# A minibinder against a DUF559 domain-containing protein

The target is a DUF559 domain-containing protein from Microbacteriaceae.

Target sequence: MRPGSGSPKETELRLLLVRGGLPEPELNGDVYGPDGTFIGRGDLLYRQFKVLVEYDGSQHADDRRQFHRDVDRLEAFAFDEWSIVRVLKEHMNSDRADIVTRVRKALIARGWRP

Starting binder: MRKFTKEEKRILKEAYLRLSKEERVDVILGLMTDPSGDGYVVAKYNIFRAFLEFLKIKKEKENQ

Structure prediction before any mutation:
């Protein structure tokens, strides 16, 4: 598996964010904590701002089966104080402008200046 | 809202790690649930606050 490469959906999401005026994210990067402990691989990363954007093909935000599979990874990012924006399939299908707005708000909250 | 000290974060993380897997999923779902009611998943920026909210809810259930 190539570092920095994304699935077609992750690539589509990257283009949406960049076309919306946001910085270029890193794709599929490995993240380590300050002590060198591996935290996880993130779909779209803004390392400077500790913003992680994740595409999830599930239709419902509260799908417990998906969270059971991801909980250790999401905890690790959260305890390293990353902001996590989870993008669902329905957001990509019908609400793309709101995706950009949500990521922009996360970046601004972390000190990004547009 | 007052930021947590490093010591408070250490204590909270230690307590969080004693939770069951199901309880940890509940905290992460709470972290990612938008209370506005528009159905949009927006991660909160602070797992420590999500965990404290989980503990508050758990204590209320134990008192019922």
């Amino acid at each position: 598996m190539r570092p920095g490469s994304g699935s077609p959906k992750e690539t589509e999401l990257r283009l949406l964010l960049v076309r919306g005026g946001l910085p270029e994210p890193e794709l599929n990067g490995d993240v380590y904590g300050p002590d060198g402990t591996f935290i996880g691989r993130g779909d779209l990363l803004y390392r400077q701002f500790k913003v992680l954007v994740e595409y999830d093909g599930s239709q419902h935000a509260d799908d417990r089966r998906q969270f059971h599979r991801d909980v250790d990874r999401l905890e690790a990012f959260a305890f390293d104080e990353w902001s996590i924006v989870r993008v669902l399939k329905e957001h990509m299908n019908s609400d793309r402008a709101d995706i950009v707005t949500r990521v922009r708000k996360a970046l601004i909250a972390r000190g990004w200046r547009p | 809202m007052r930021k947590f000290t490093k010591e408070e974060k250490r204590i909270l993380k230690e307590a969080y790690l004693r939770l069951s897997k199901e309880e940890r999923v509940d905290v992460i779902l709470g972290l990612m649930t938008d209370p506005s009611g528009d159905g949009y998943v927006v991660a909160k920026y602070n797992i420590f606050r999500a965990f404290l909210e989980f503990l508050k809810i758990k204590k209320e259930k134990e008192n019922q």

All structures and binding outcomes here come from computation, and none has been measured.

## The hydrophobic face of helix 2

Given isoleucine in place of Leu29, in the binder's helix 2, the variant is expected to surpass the starting design in binding. Leucine lies against the target's Asp62 and Phe67, while isoleucine keeps only Phe67. Elsewhere, binder Glu22 gains a backbone hydrogen bond to target Arg64, and binder Ile47 reaches target Glu75. The branched side chain may let the helix seat better. This variant becomes the incumbent.

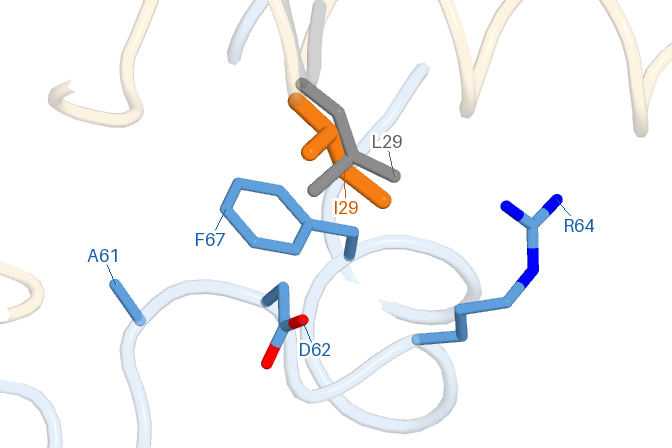
Isoleucine in place of Leu29 near the target's Asp62, Arg64 and Phe67, with the old side chain gray, the new one orange and target residues blue. Throughout, dashed lines are the polar contacts of just the one model drawn; the discussion ignores those that don't recur across predictions.

Introducing phenylalanine in place of Leu17, leucine in place of Met32 and proline in place of Ala43 is predicted to raise binding. In helix 1, Phe17 reaches the target's Glu75 and Phe79, where leucine made no lasting contact. Leu32 keeps methionine's hydrophobic partners, target Phe67, Leu74 and Ile84, and adds Arg86. Pro43, in the loop, only brushes the target, and binder Ile47 lets go of Glu75. The added packing plausibly helps, though no swap can be credited alone. All three carry forward.

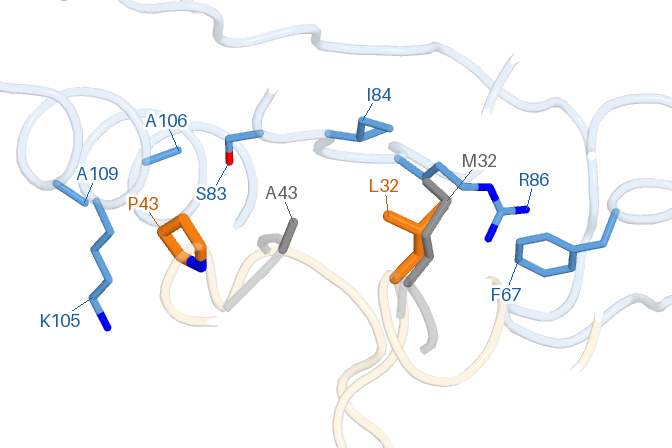
Leucine in place of Met32 and proline in place of Ala43, with target residues including Phe67, Ile84, Arg86 and Lys105.

## The edges of the interface

For the binder carrying aspartate in place of Glu22, predicted association is on par with the incumbent. The shorter acid, in helix 2, keeps the hydrogen bonds to the target's Arg64 and His68 but loses the salt bridge to Arg64. Binder Lys21, Val25 and Val42 pick up some packing. Either that compensates or the bridge is worth little, and the incumbent stays.

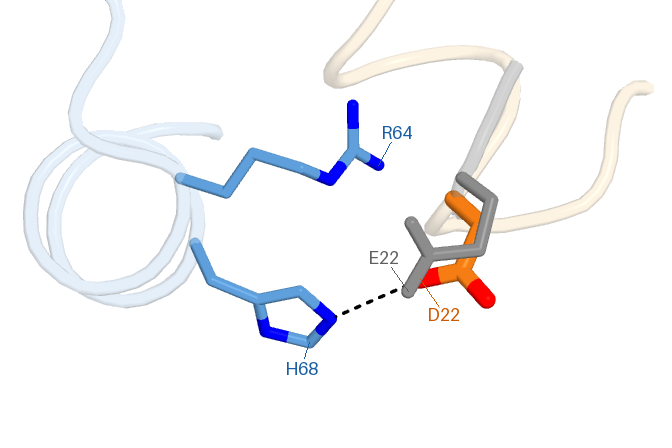
Aspartate in place of Glu22, beside the target's Arg64 and His68.

With tryptophan in place of Lys9, threonine in place of Lys21 and tyrosine in place of Asp26, the variant is expected to fall far short of the incumbent. Trp9 rests against the target's Phe79 and Glu81 but cannot form lysine's salt bridge to Glu81. Tyr26 likewise trades a salt bridge to target Arg64 for a hydrogen bond and packing, and binder Glu22 loses its backbone bond to that arginine. Position 21 is marginal before and after. Aromatic contact seems a poor exchange for these charge pairs, and the swaps are dropped.

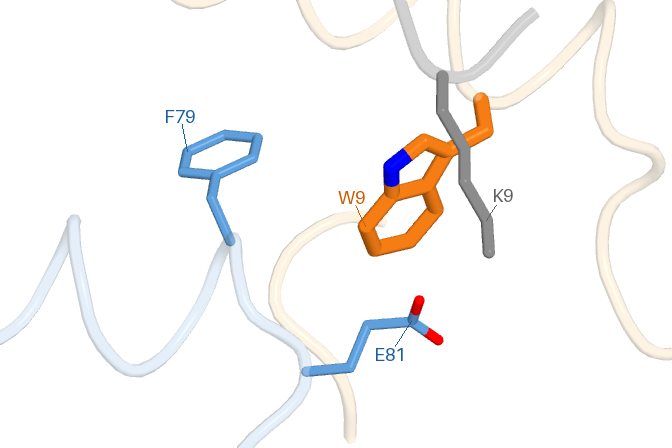
Tryptophan in place of Lys9, with the target's Phe79 and Glu81.

Introducing aspartate in place of Lys13, histidine in place of Tyr40 and asparagine in place of Phe48 lowers predicted binding sharply. Lys13 in helix 1 and Phe48 in helix 3 both lean on the target's Phe79, which their short polar replacements hardly reach. In the loop, His40 gives up tyrosine's contacts with target His91 and Arg102. The binder shifts, and its Lys9 loses the salt bridge to target Glu81. Uncovering Phe79 is a likely cause, and the incumbent is kept.

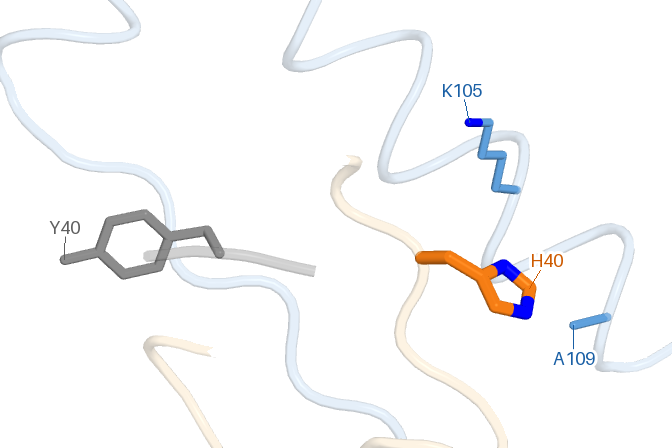
Histidine in place of Tyr40 near the target's Lys105 and Ala109, with the old binder laid onto the new pose.

For the binder carrying lysine in place of Glu22, association is computed to match the incumbent's. Lysine merely grazes the target's Arg64, forfeiting the salt bridge and the hydrogen bonds to Arg64 and His68. Since even a charge reversal is tolerated, these bonds apparently contribute little, perhaps because water competes for them. The incumbent keeps Glu22.

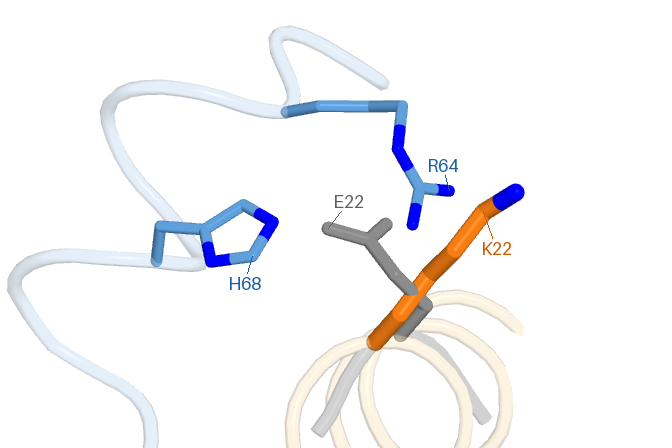
Lysine in place of Glu22, with the target's Arg64 and His68.

## The central patch and its neighbors

Given tyrosine in place of Glu22, phenylalanine in place of Leu32 and methionine in place of Ile47, the variant is expected to bind less well than the incumbent. Tyr22 keeps the backbone bond to the target's Arg64 but loses the salt bridge and the bond to His68. Phe32 meets the same target residues as leucine, and Met47, in helix 3, still touches target Ala78 and Phe79. The contacts do not readily explain the decline. As position 22 has been forgiving, I suspect the fit at 32 or 47. None is kept.

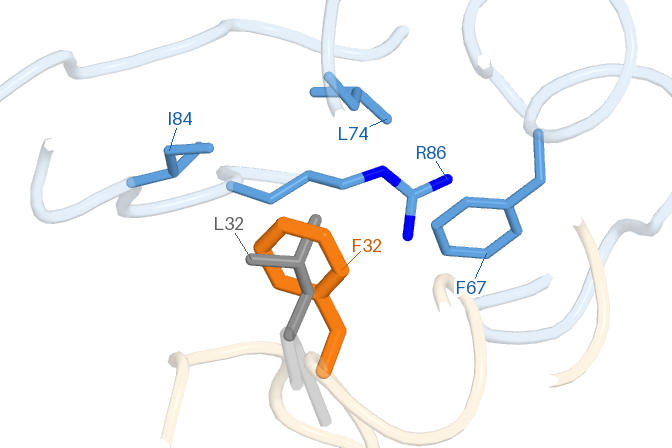
Phenylalanine in place of Leu32, among the target's Phe67, Leu74, Ile84 and Arg86.

Introducing methionine in place of Ile28, glutamine in place of Thr33 and isoleucine in place of Tyr40 should leave predicted binding intact. Met28, in helix 2, keeps the target's Phe67, Leu74 and Glu75 and adds Val71, although binder Leu32 slips off Leu74. In the loop, Gln33 loses a faint touch on target Ala61, and Ile40 loses target His91 and Arg102. Tyr40 therefore looks dispensable, unless methionine is making up for it. The incumbent stands.

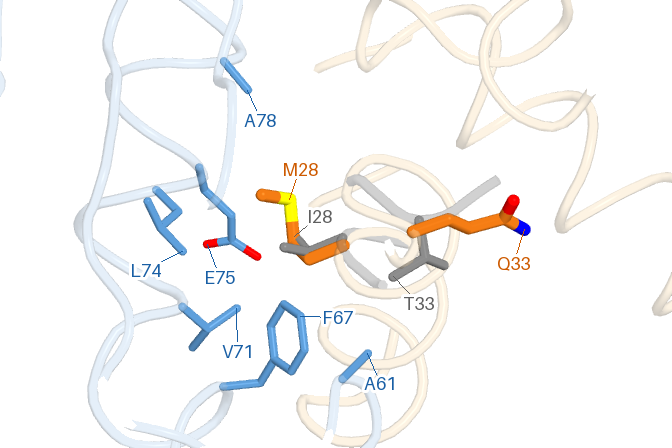
Methionine in place of Ile28 and glutamine in place of Thr33, with target residues including Ala61, Phe67, Val71 and Leu74.

For the binder carrying tryptophan in place of both Glu22 and Asp26, and tyrosine in place of Ile28, modelled association is strongly disfavored relative to the incumbent. Both salt bridges to the target's Arg64 disappear: Trp22 just rests on Arg64 and His68, and Trp26 finds no stable partner. Tyr28 retains target Phe67 and Leu74 but not Glu75, while binder Leu32 loses Leu74 and Arg86. A new salt bridge from binder Lys21 to target Asp72 does not rescue the design. So much bulk may unseat helix 2, and the swaps are discarded.

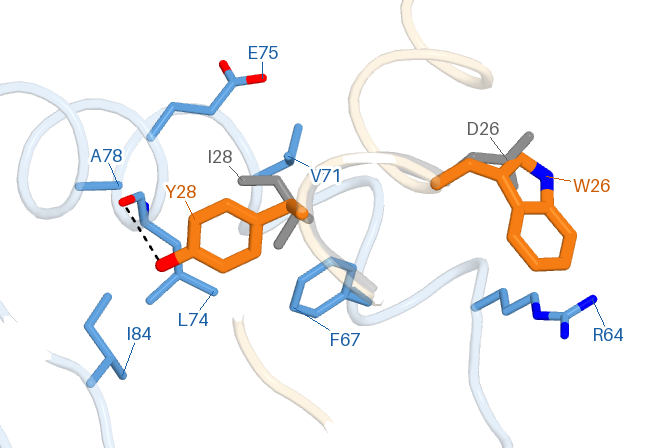
Tyrosine in place of Ile28 and tryptophan in place of Asp26, with target residues including Arg64, Phe67, Leu74 and Glu75.

## Contacts across the three helices

With phenylalanine in place of Tyr45, tyrosine in place of Phe48 and histidine in place of Arg49, the variant is expected to surpass the incumbent. Positions 45 and 49, in the loop and helix 3, make no persistent target contact in either form. Tyr48 keeps an aromatic ring against the target's Phe79 but leaves Glu81, and binder Leu32 loses target Arg86. These contacts do not account for the gain, which might arise within the binder's own fold. All three swaps enter the new incumbent.

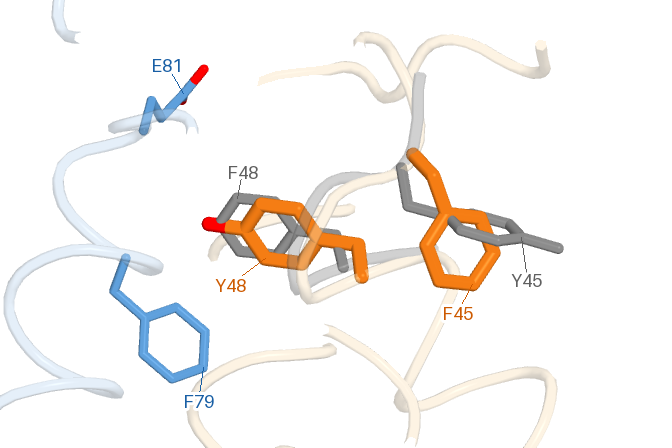
Tyrosine in place of Phe48 and phenylalanine in place of Tyr45, with the target's Phe79 and Glu81.

Introducing lysine in place of Glu22, tyrosine in place of Arg24 and alanine in place of Asp34 lowers predicted binding drastically. The binder can no longer be placed reliably, so its new contacts cannot be read. Lys22 was tolerated alone earlier, and Asp34, in the loop, has no regular partner in the incumbent. Suspicion falls on Arg24 in helix 2, whose salt bridges to the target's Asp72 and Glu75 a tyrosine cannot reproduce, though this step does not isolate it. The incumbent remains.

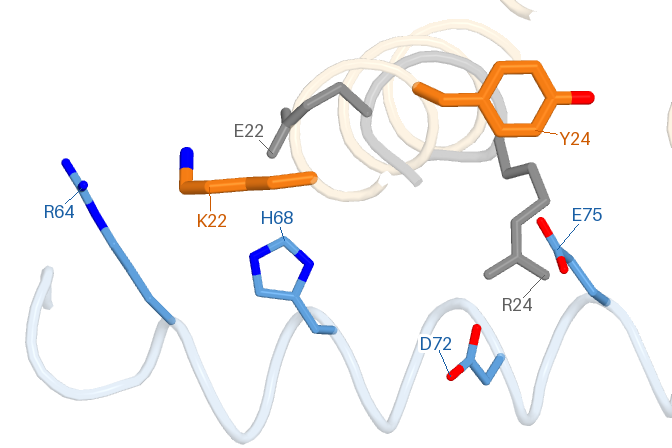
Lysine in place of Glu22 and tyrosine in place of Arg24, with the target's Arg64, His68, Asp72 and Glu75.

For the binder carrying arginine in place of Lys13, predicted association is level with the incumbent. Both side chains lie against the target's Phe79. Each offers a long aliphatic stem and a positive tip, chemistry that suits an aromatic ring, which probably makes them interchangeable here. Lys13 stays.

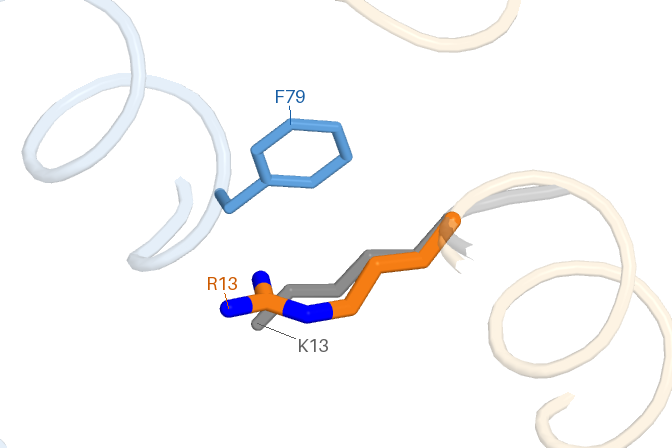
Arginine in place of Lys13, against the target's Phe79.

Given lysine in place of Leu32, the variant is expected to bind far more weakly than the incumbent. Leucine sits among the target's Phe67, Leu74 and Ile84. Lysine keeps Phe67, abandons the other two and brings its positive charge close to target Arg86. This lone swap pins the loss on position 32, most likely through lost hydrophobic packing together with charge repulsion. Leucine is retained.

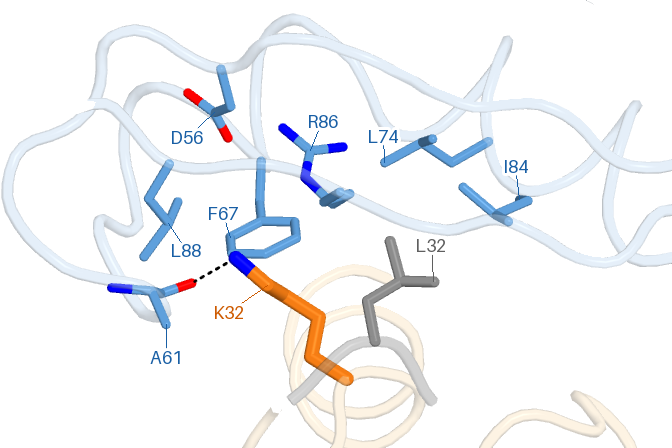
Lysine in place of Leu32, with target residues including Phe67, Leu74, Ile84 and Arg86.

## Around the target's Phe79 and Phe67

Introducing tryptophan in place of Phe17, methionine in place of Ile47 and asparagine in place of Tyr48 is predicted to lower binding steeply. Trp17 preserves the contacts with the target's Glu75 and Phe79, and Met47 those with Ala78 and Phe79. Asn48, however, comes away from Phe79, and binder Val25 loses target Arg64. Asn48 also featured in an earlier large drop, which suggests this position needs its ring, though both times it had company. The incumbent holds.

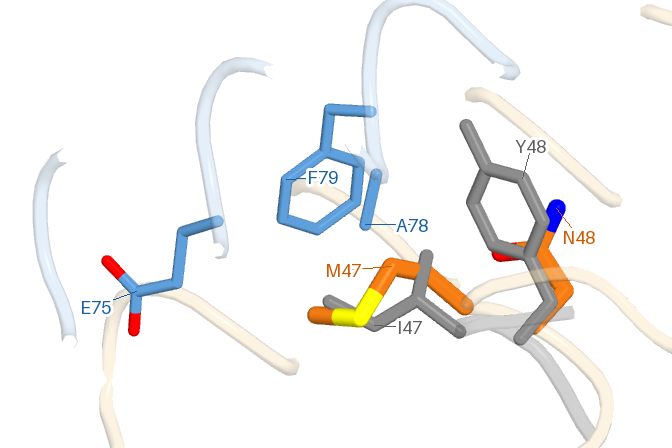
Methionine in place of Ile47 and asparagine in place of Tyr48, with the target's Glu75, Ala78 and Phe79.

For the binder carrying leucine in place of both Phe17 and Ile29, and phenylalanine in place of Tyr48, computed association is disfavored relative to the incumbent. Each swap restores a starting residue. Leu17 no longer reaches the target's Glu75 or Phe79, Leu29 touches target Arg64 as well as Phe67, and Phe48 stays on Phe79. The lost ring at 17 is a reasonable suspect, but so is Leu29, which fared worse than isoleucine in the first step. The reversions are not adopted.

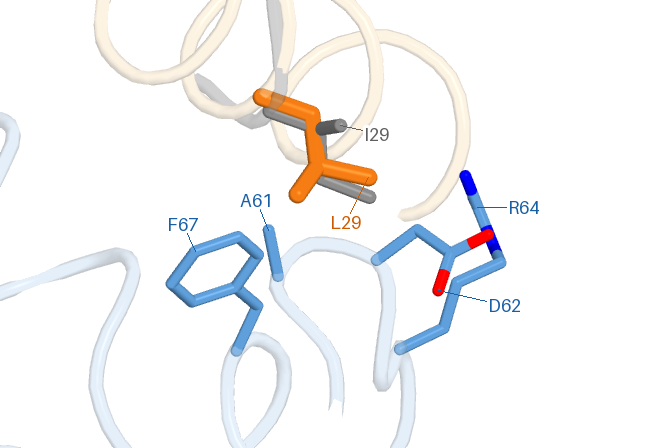
Leucine in place of Ile29, with the target's Ala61, Asp62, Arg64 and Phe67.

With leucine in place of Ile47, the variant is expected to fall short of the incumbent. Both isomers contact the target's Ala78 and Phe79, so the partners alone offer no explanation. Isoleucine's branch near the backbone may fit this spot more snugly, which would agree with methionine appearing here only in designs predicted to be weaker. Ile47 stays.

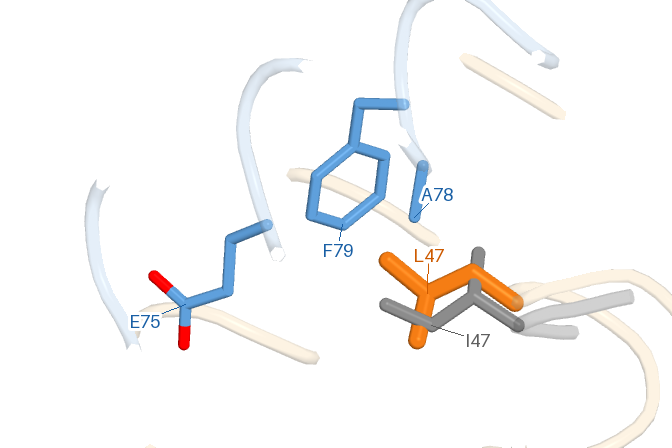
Leucine in place of Ile47, beside the target's Glu75, Ala78 and Phe79.

Introducing threonine in place of Lys13, leucine in place of Ile29 and isoleucine in place of Val41 lowers predicted binding. Thr13 still touches the target's Phe79, Leu29 again adds target Arg64 to Phe67, and loop position 41 stays out of regular contact. Binder Phe17 loses target Glu75, while binder Lys21 gains a salt bridge to Asp72 and binder Leu32 regains Arg86. The contacts give no clear cause, although Leu29 once more accompanies a decline. The incumbent is unchanged.

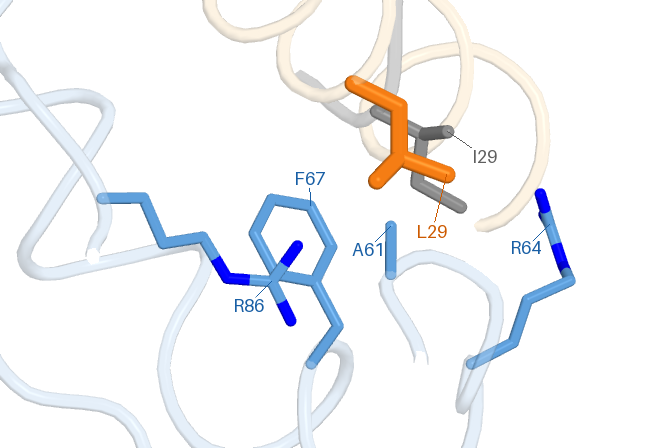
Leucine in place of Ile29, with the target's Ala61, Arg64, Phe67 and Arg86.

## What this target wants from a binder

The best design is the incumbent from the tenth step, which differs from the start by Phe17, Ile29, Leu32, Pro43, Phe45, Tyr48 and His49. It is predicted to bind far better than the starting binder, with a confidently modelled interface.

Final binder: MRKFTKEEKRILKEAYFRLSKEERVDVIIGLLTDPSGDGYVVPKFNIYHAFLEFLKIKKEKENQ

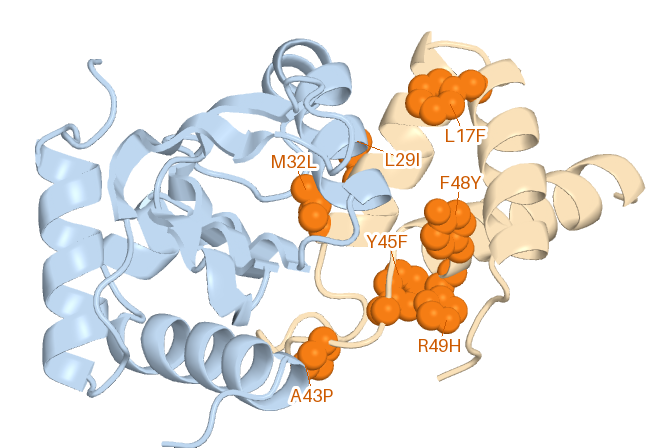
The whole final complex, with the target pale blue, the binder pale orange and the side chains that differ from the start as orange spheres.

The predictions favor covering two hydrophobic areas. Over the target's Phe67, Leu74 and Ile84, they favor aliphatic side chains from helix 2: isoleucine or perhaps methionine at 28, isoleucine at 29 and leucine at 32. Around the target's Phe79, they favor isoleucine at binder position 47, lysine or arginine at 13 and, less certainly, aromatic rings at 17 and 48. Binder Tyr16 also lies there and hydrogen-bonds to target Glu75, but was never varied.

The favored designs also keep salt bridges from binder Arg24 to target Asp72 and Glu75, from binder Asp26 to target Arg64, and from binder Lys9 to target Glu81, although each was removed only alongside other swaps. Binder position 22 accepts either charge despite its many bonds, and Tyr40 appears replaceable.

The predictions argue most directly against lysine at 32, beside the target's Arg86, and against leucine at 29 or 47. On the evidence of combined swaps, they also discourage short polar residues facing the target's Phe79 and bulky aromatics in place of the binder's charged residues at 9, 24 and 26.